The target is a DUF302 domain-containing protein from Catenuloplanes.

Target sequence: MSATARHLAFALQALGETTNDVAEFLTAGGWTGLRSDGRACPIAIYLSSVVPNISDVYVTPYELVVVTADGEEIDTVLPVGPSDFVSAFDDGAYDDLAAVITDEFGEVTDDLER

Starting antibody Fv, numbered sequentially along its heavy (HC) and light (LC) chains: VH: QVQLQESGPGLVAPSQSLSITCTVSGFSLTYYDDNWVRQPPGKGLEWLGMILFSGIPFYNSALKSRLSISKDNSKSQVFLKMNSLHTDDTARYYCARDNGEVIEYWGQGTTLTVSS VL: DIVLTQSPASLSASVGETVTITCRASGNIDGELAWYQQKQGKSPQLLVYYATSLLDGVPSRFSGSGSGTQYSLKINSLQPDDFGSYYCQHDLTPPFTFGGGTKLEIK

The predicted pose of the binder on its target:
């Protein structure tokens, strides 16, 4: 198993087993993301931060695709906890993990768009 | 030259806490994972846990409630803490460098004795 | 957690003999297995990784084999320096458990 595949598997394991465990882990680390965006959801941001040599990541409730800097593609399934979290987050749960978007005047706007 | 050196209290009373420091040189903790392994006198090796270069820790399932692994990259140090010590925790404690695929370098280890 | 069952627990052999140590995993580990040698009073040293790959500098009389749940370390033509303890370890997923060890003693 490559070092990247190993670190990816370990990073997924660290998220936890339940939706709330995953949310607490992501909150503690400050990983916020966009709803309904597989490249920018909280889990995608987390994995891009902690797994070495990632050039691209795509996360859905049932599929995780990672592309390494060397061009290796890792296609796998999310564990139940992370999968359930992605579904709940995309449905509007865990608002504190939704990325804050500012307008051109530096004021915070709502990032709950579709 | 890659080196890892463990330092700890040597002797601790039961129910107290352990803190062991692994000081590394010849490499950066921002690029390598670190493992902790112990060996009771005359017995085999027991994996205690690890900390990834990113700072994510993993623990031995049976010991997880008593273990904490952290690090300070700027000081080149990894820390092992264990609470609620028993006499069964008497062992030699090692830290070891992991390159993401294999554990390739071991420290000399430091002995902990848990006794009244 | 994956349990590694290592056998035999101890073994006596003479210089020049060939010995085999086995390691059985409680679940498939896909070749994610390492072998370590530990001489009396010393830290463990890596011999084999990925079940079959010898670390640079390890004598070719050492060989690792196996797949799935069954793995072996073979030492051909034992030398005096080969006596000590041997451990297998998996590194598929944490926790990275060790086998119970095999003590190889001079006969």
């Amino acid at each position: 198993m490559s070092a990247t595949a190993r670190h990816l598997a370990f990073a997924l394991q660290a998220l936890g087993e339940t939706t709330n465990d995953v949310a607490e882990f992501l909150t503690a680390g400050g990983w916020t993301g966009l709803r309904s965006d597989g490249r920018a959801c909280p889990i995608a941001i987390y994995l891009s931060s902690v797994v070495p040599n990632i050039s691209d990541v795509y996360v859905t409730p049932y599929e995780l695709v990672v592309v390494t800097a060397d061009g290796e593609e890792i296609d796998t399934v999310l564990p139940v906890g992370p999968s359930d979290f992605v579904s709940a987050f995309d449905d509007g749960a865990y608002d504190d993990l939704a990325a804050v978007i500012t307008d051109e005047f530096g004021e915070v706007t709502d990032d709950l768009e579709r | 030259q890659v080196q890892l050196q463990e330092s700890g209290p040597g002797l601790v009373a039961p129910s107290q806490s352990l803190s062991i420091t692994c000081t590394v040189s010849g490499f950066s903790l921002t690029y390598y994972d670190d493992n902790w392994v112990r060996q009771p006198p005359g017995k085999g090796l027991e994996w205690l846990g690890m900390i990834l270069f990113s700072g994510i820790p993993f623990y031995n399932s049976a010991l997880k409630s008593r273990l904490s692994i952290s690090k300070d990259n700027s000081k080149s140090q990894v820390f092992l803490k264990m609470n609620s010590l028993h006499t069964d925790d008497t062992a030699r404690y090692y830290c070891a460098r992991d390159n993401g695929e294999v554990i390739e370098y071991w420290g000399q280890g430091t002995t902990l004795t848990v006794s009244s | 957690d994956i349990v590694l069952t290592q056998s035999p627990a101890s073994l006596s052999a003479s210089v020049g003999e060939t010995v085999t140590i086995t390691c059985r995993a409680s679940g498939n580990i896909d070749g994610e297995l390492a072998w370590y040698q530990q001489k009396q009073g010393k830290s463990p040293q890596l011999l084999v990784y990925y079940a079959t790959s010898l670390l640079d500098g390890v004598p070719s009389r050492f060989s690792g084999s196996g797949s799935g749940t069954q793995y072996s370390l073979k030492i051909n033509s034992l030398q005096p320096d080969d006596f000590g303890s041997y451990y297998c370890q998996h590194d598929l997923t944490p926790p990275f458990t060790f086998g119970g060890g095999t003590k190889l003693e001079i006969k």

All structures and binding outcomes here are computed, not measured.

## Variant 1: HC 52

With HC p.Leu52Ile in CDR-H2, the antibody is predicted to bind far worse than the starting design. HC Leu52 rests against His7 and Phe10 on a target helix. Isoleucine branches closer to the backbone and may fit poorly here, but the variant has no reliable pose to confirm that. The start remains the reference, meaning the best design so far, on which each variant is built.

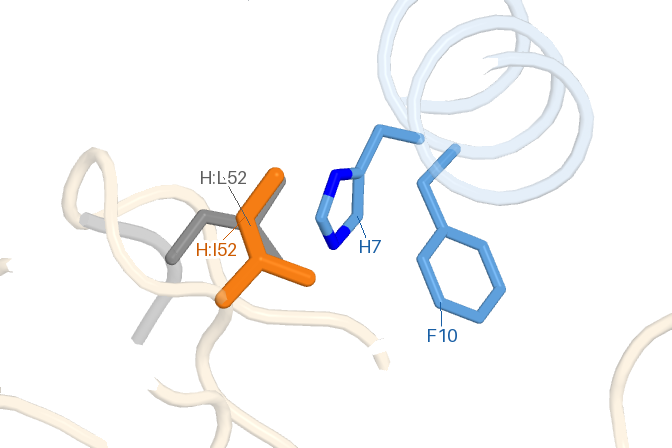
HC p.Leu52Ile beside target His7 and Phe10, with the old side chain gray, the new one orange and target residues blue. Dashes in these pictures mark polar contacts in a single prediction; the text counts only contacts that most of the models share.

## Variant 2: HC 53, 56 and LC 50, 91

For HC p.Phe53Ala/p.Ile56Met with LC p.Tyr50Leu/p.Asp91Asn, the computed change in binding is a large decrease. In the reference, HC Phe53 meets target His7 and Pro52, HC Ile56 meets target Tyr46 and Val50, and LC Tyr50 hydrogen-bonds to the target's Met1 backbone. Removing hydrophobic surface and a hydroxyl could both hurt, though the new contacts are uncertain.

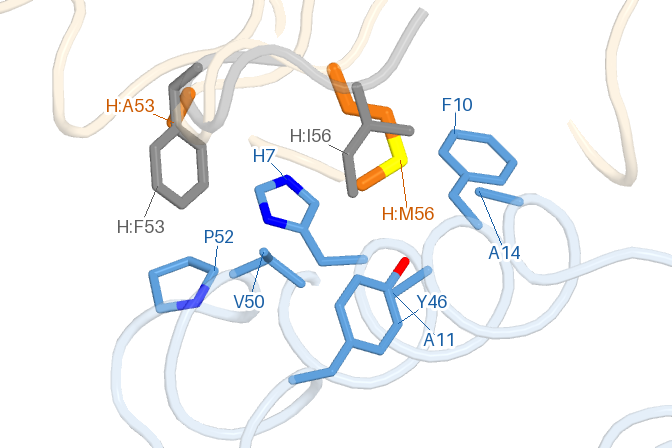
HC p.Phe53Ala/p.Ile56Met with target residues including His7, Tyr46, Val50 and Pro52.

## Variant 3: HC 58

The modelled interaction of HC p.Phe58Met loses strength against the reference. The original ring lies across target Phe10, Gln13 and Ala14. A flexible methionine probably covers that helical face less well, although the variant cannot be placed with confidence.

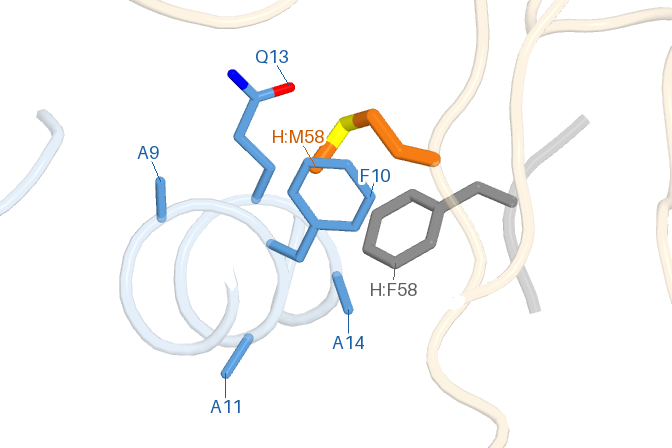
HC p.Phe58Met near target Phe10, Gln13 and Ala14.

## Variant 4: HC 101

HC p.Glu101Leu in CDR-H3 improves predicted affinity and becomes the reference. Both residues touch target Ala3, whose methyl group should suit leucine better than a carboxylate.

Target Arg6 also changes partners. It loses a backbone hydrogen bond with HC 101, a salt bridge with HC Asp98 and contact with LC Phe96, but gains a salt bridge with LC Glu32 and a backbone hydrogen bond with LC Asp91. LC Glu32 gives up its hydrogen bond to target Met1. The benefit may therefore come partly from this rearrangement.

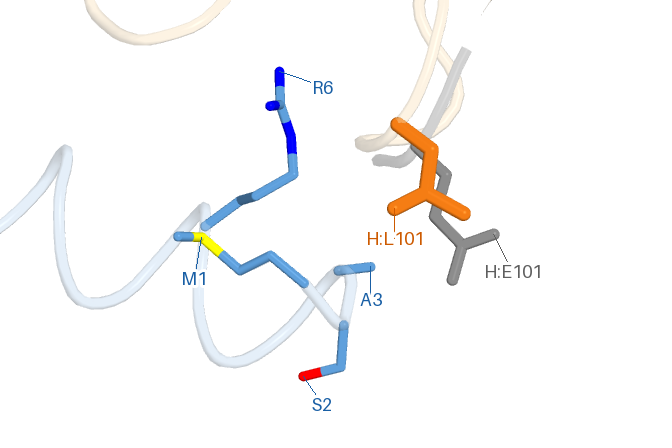
HC p.Glu101Leu with target Met1, Ser2, Ala3 and Arg6.

## Variant 5: HC 56, 58, 100 and LC 91

Carrying HC p.Ile56Trp/p.Phe58Trp/p.Gly100Asn and LC p.Asp91Gln, the antibody is expected to bind far worse. Two tryptophans may crowd the surface that HC Ile56 and Phe58 already cover, while the other replacements alter residues that hold target Arg6 through backbone hydrogen bonds. No dependable structure emerges to separate these possibilities.

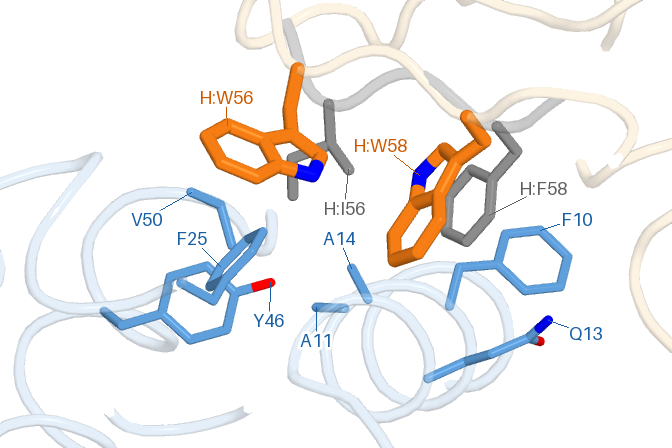
HC p.Ile56Trp/p.Phe58Trp laid onto the reference pose, near target Phe10, Gln13, Tyr46 and Val50.

## Variant 6: HC 101, 103 and LC 92, 93

Predicted binding drops sharply for HC p.Leu101Glu/p.Ile103Met with LC p.Leu92Tyr/p.Thr93Ser. Returning glutamate beside target Ala3 undoes the earlier gain and probably contributes. In the reference, HC Ile103 has no lasting target contact and the two LC residues only graze target Phe10 and nearby residues. With the new pose unresolved, their share is unknown.

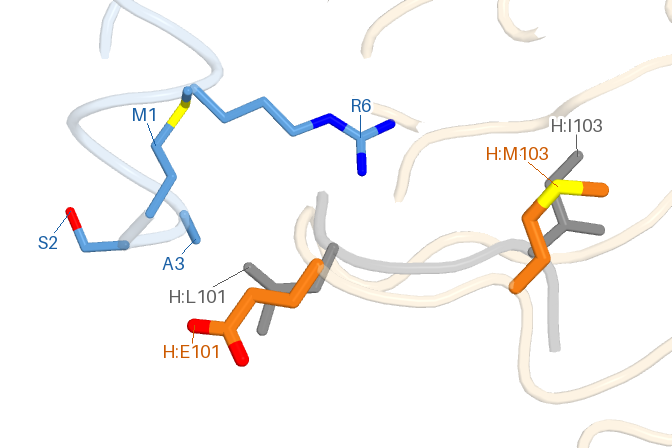
HC p.Leu101Glu/p.Ile103Met with target Met1, Ser2, Ala3 and Arg6.

## Variant 7: HC 33, 53, 56, 100

The interaction of HC p.Asp33Tyr/p.Phe53His/p.Ile56Trp/p.Gly100Asn is computed to be much weaker. HC Asp33 hydrogen-bonds to target His7 and HC Phe53 leans against it, so two partners of that histidine change together. The replacements at HC 56 and 100 recur from variant 5, which makes them suspect, but neither is isolated and the binding geometry is uncertain.

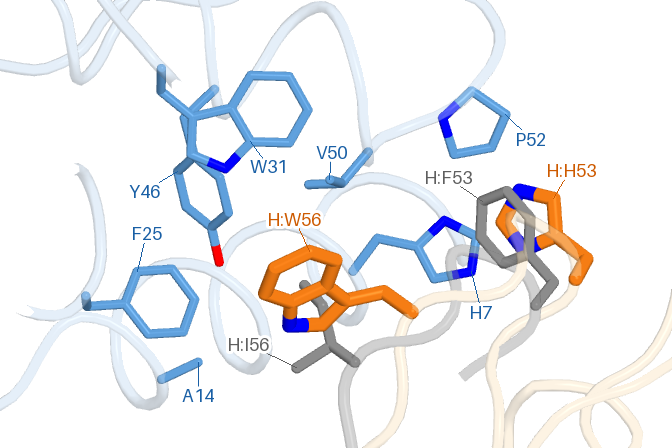
HC p.Phe53His/p.Ile56Trp near target His7, Tyr46, Val50 and Pro52.

## Variant 8: HC 52, 53, 100 and LC 96

HC p.Leu52Gln/p.Phe53Gly/p.Gly100Trp with LC p.Phe96Tyr greatly diminishes predicted affinity. The set removes hydrophobic cover from target His7 and Pro52, adds polar groups near target Phe10, and puts a bulky ring where glycine approaches target Arg6. Any of these could hurt, and there is no trustworthy pose to say which.

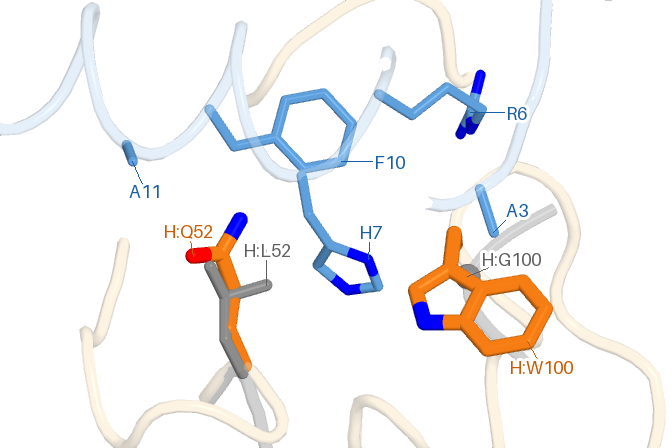
HC p.Leu52Gln/p.Gly100Trp laid onto the reference pose, near target Arg6, His7 and Phe10.

## Variant 9: HC 53

With HC p.Phe53Ile in place, the antibody is predicted to bind about as well as the reference. Isoleucine keeps the contact with target Pro52 but loses the one with target His7, suggesting that an aliphatic side chain can do about as much as a ring here. The replacement is not carried forward.

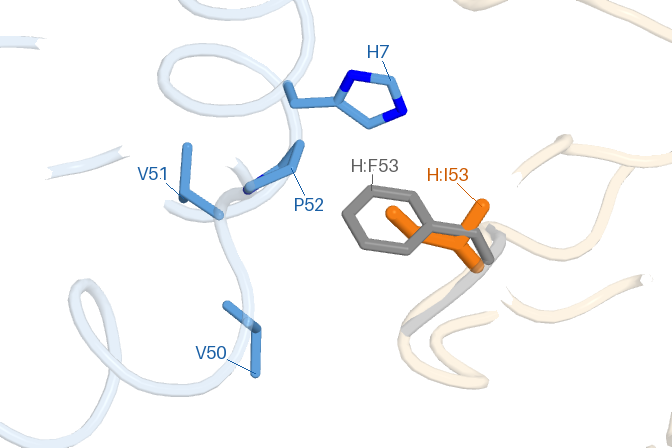
HC p.Phe53Ile with target His7, Val50, Val51 and Pro52.

## Variant 10: LC 93

For LC p.Thr93Asn in CDR-L3, computed binding increases. Threonine only brushes target Phe10 and Gln13, whereas asparagine sits against the former and hydrogen-bonds to the latter. Its amide reaches farther than threonine's hydroxyl, which likely closes the gap. The new reference holds both LC Asn93 and HC Leu101.

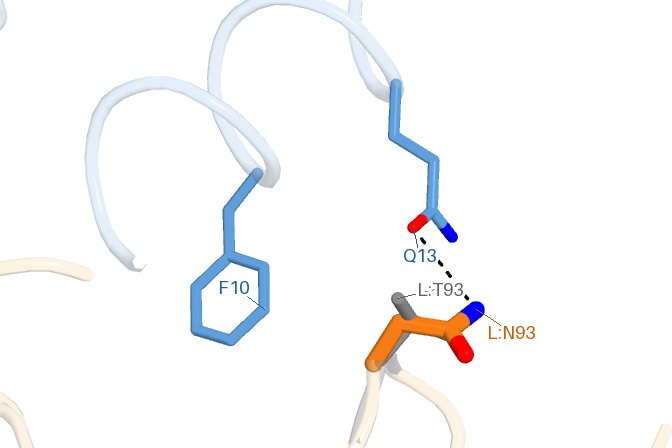
LC p.Thr93Asn beside target Phe10 and Gln13.

## Variant 11: HC 54

The modelled interaction of HC p.Ser54Val loses a great deal of strength. Serine and valine both touch target Val50, so the contacts do not explain the drop. One possibility is that this part of CDR-H2 cannot comfortably accommodate a beta-branched residue.

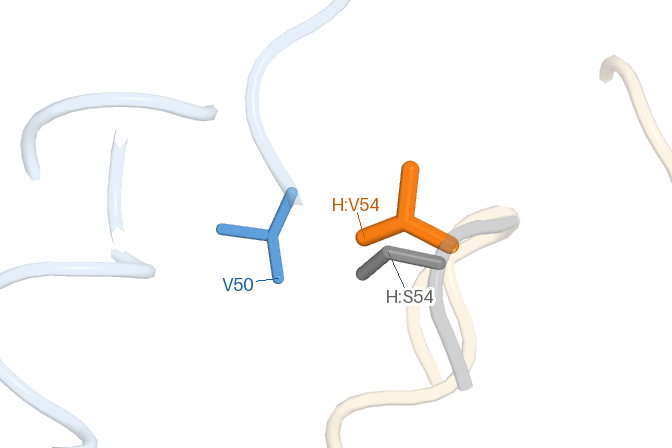
HC p.Ser54Val beside target Val50.

## Variant 12: HC 56, 101 and LC 50, 96

Expected affinity falls with HC p.Ile56Val/p.Leu101Trp and LC p.Tyr50Phe/p.Phe96Met. The shorter HC Val56 loses target Tyr46 and scarcely reaches target Val50, a plausible cost. HC Trp101 and LC Met96 keep their contacts with target Ala3 and Phe10, respectively. Meanwhile, target Arg6 leaves LC Glu32 and Asp91 for salt bridges with HC Asp33 and Asp98, so valine cannot take sole blame.

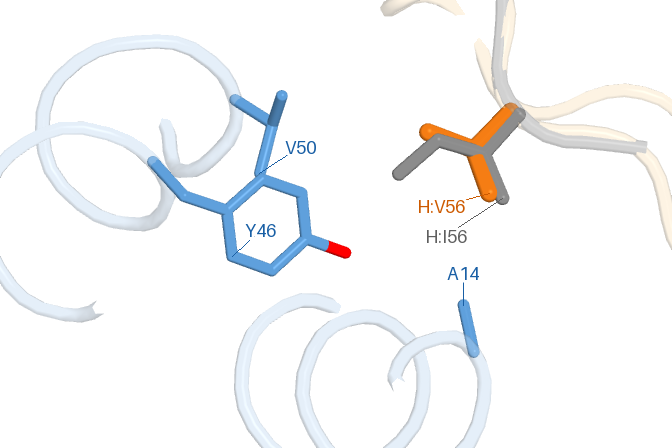
HC p.Ile56Val with target Ala14, Tyr46 and Val50.

## Variant 13: HC 52, 101 and LC 32, 96

With HC p.Leu52Ile/p.Leu101Tyr and LC p.Glu32Ser/p.Phe96Met, the antibody is predicted to bind worse. HC Ile52 keeps target His7 but loses Phe10, LC Ser32 cannot form the salt bridge to target Arg6, and HC Phe58 slips off target Gln13. These losses apparently outweigh the gains, which include a hydrogen bond from HC Tyr101 to the target's Ala3 backbone and a salt bridge from HC Asp98 to target Arg6.

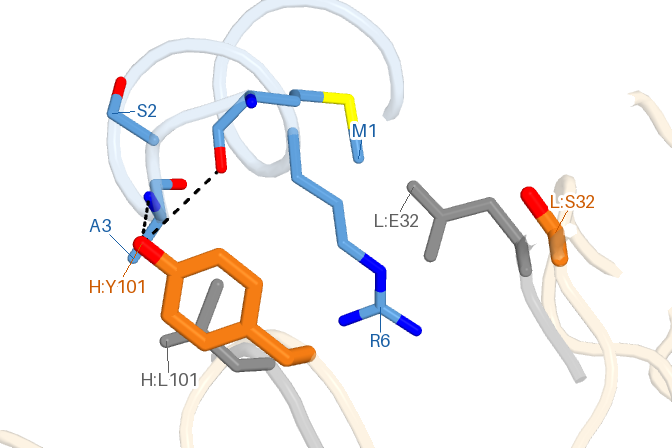
HC p.Leu101Tyr and LC p.Glu32Ser with target Met1, Ser2, Ala3 and Arg6.

## Variant 14: HC 33

The computed effect of HC p.Asp33Met in CDR-H1 is a decrease in binding. Aspartate both touches and hydrogen-bonds to target His7, while methionine makes only glancing contact. The polar bond seems to be lost without enough packing in return.

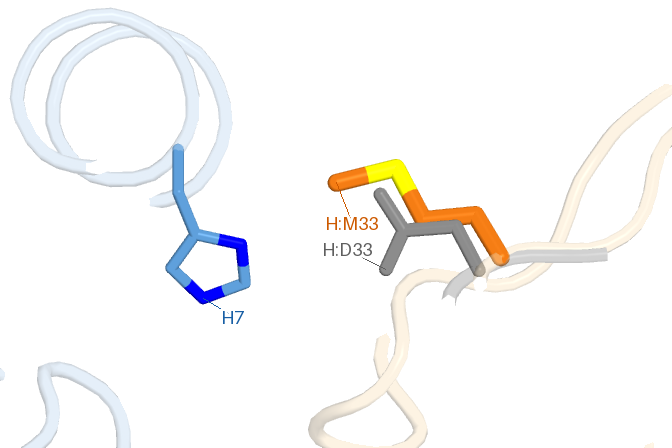
HC p.Asp33Met beside target His7.

## Variant 15: HC 101

The modelled interaction of HC p.Leu101Ile matches the strength of the reference, which keeps its leucine. Both isomers contact target Ala3, so branching appears to matter less here than at HC 52.

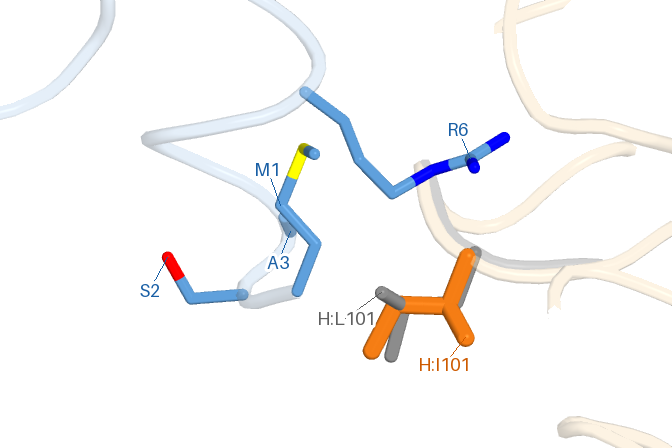
HC p.Leu101Ile with target Met1, Ser2, Ala3 and Arg6.

## Variant 16: HC 31, 33, 53, 54

HC p.Tyr31Asp/p.Asp33Met/p.Phe53Ile/p.Ser54Ala improves predicted affinity, and all four replacements are kept. HC Met33 gives up the hydrogen bond but lies against target His7, HC Ile53 reaches both target His7 and Pro52, and HC Ala54 stays on target Val50. HC 31 has no stable contact before or after. Elsewhere, HC Ile56 picks up target Phe25 and LC Asp91 gains a salt bridge to target Arg6.

Alone, HC Met33 is unfavorable and HC Ile53 roughly neutral, so their fit may depend on their neighbors. No single replacement can be credited.

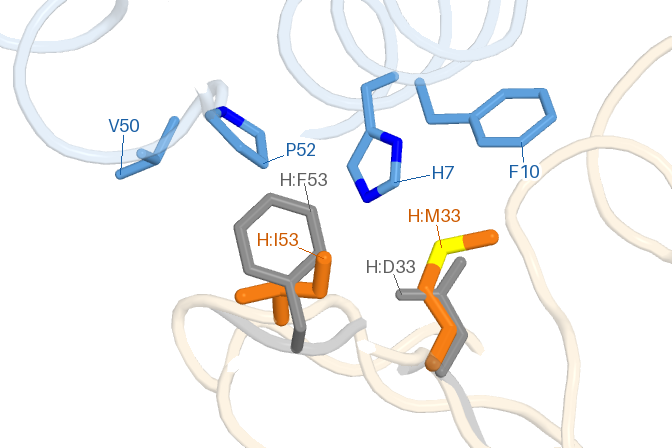
HC p.Asp33Met/p.Phe53Ile with target His7, Phe10, Val50 and Pro52.

## What this target wants

Variant 16 is the best design overall, predicted to bind far better than the start and with a confidently modelled interface. It carries HC p.Tyr31Asp/p.Asp33Met/p.Phe53Ile/p.Ser54Ala/p.Glu101Leu and LC p.Thr93Asn.

Final sequence: VH: QVQLQESGPGLVAPSQSLSITCTVSGFSLTDYMDNWVRQPPGKGLEWLGMILIAGIPFYNSALKSRLSISKDNSKSQVFLKMNSLHTDDTARYYCARDNGLVIEYWGQGTTLTVSS VL: DIVLTQSPASLSASVGETVTITCRASGNIDGELAWYQQKQGKSPQLLVYYATSLLDGVPSRFSGSGSGTQYSLKINSLQPDDFGSYYCQHDLNPPFTFGGGTKLEIK

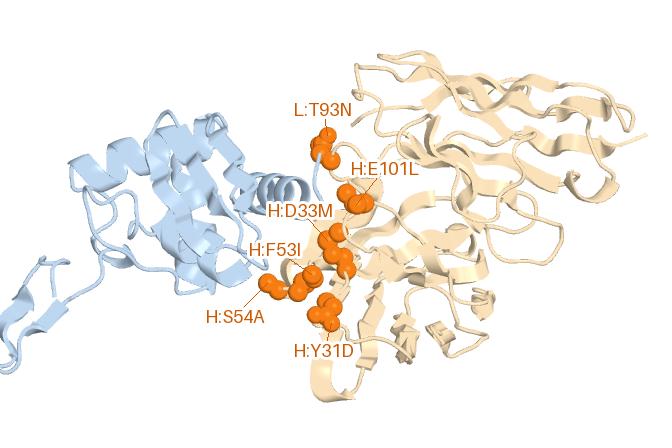
The final complex, with the target pale blue, the binder pale orange and side chains that differ from the start as orange spheres.

The predictions favor a closely fitted hydrophobic surface. HC Leu52 and Phe58 join LC Pro94 and Phe96 around target Phe10, while HC Ile56 covers target Phe25, Tyr46 and Val50. Phenylalanine or isoleucine suits HC 53 beside target Pro52, a small residue suits HC 54, and leucine or isoleucine suits HC 101 against target Ala3.

For polar contacts, they favor acidic LC Glu32 and Asp91 plus the HC Gly100 backbone around target Arg6, and an amide at LC 93 for target Gln13. Target His7 accepts aspartate at HC 33, with methionine favored only alongside the nearby replacements.

They argue against beta-branching at HC 52 or 54, methionine at HC 58 and glutamate at HC 101. Resizing HC Ile56 or replacing HC Gly100 also looks risky, although that evidence comes only from combined replacements.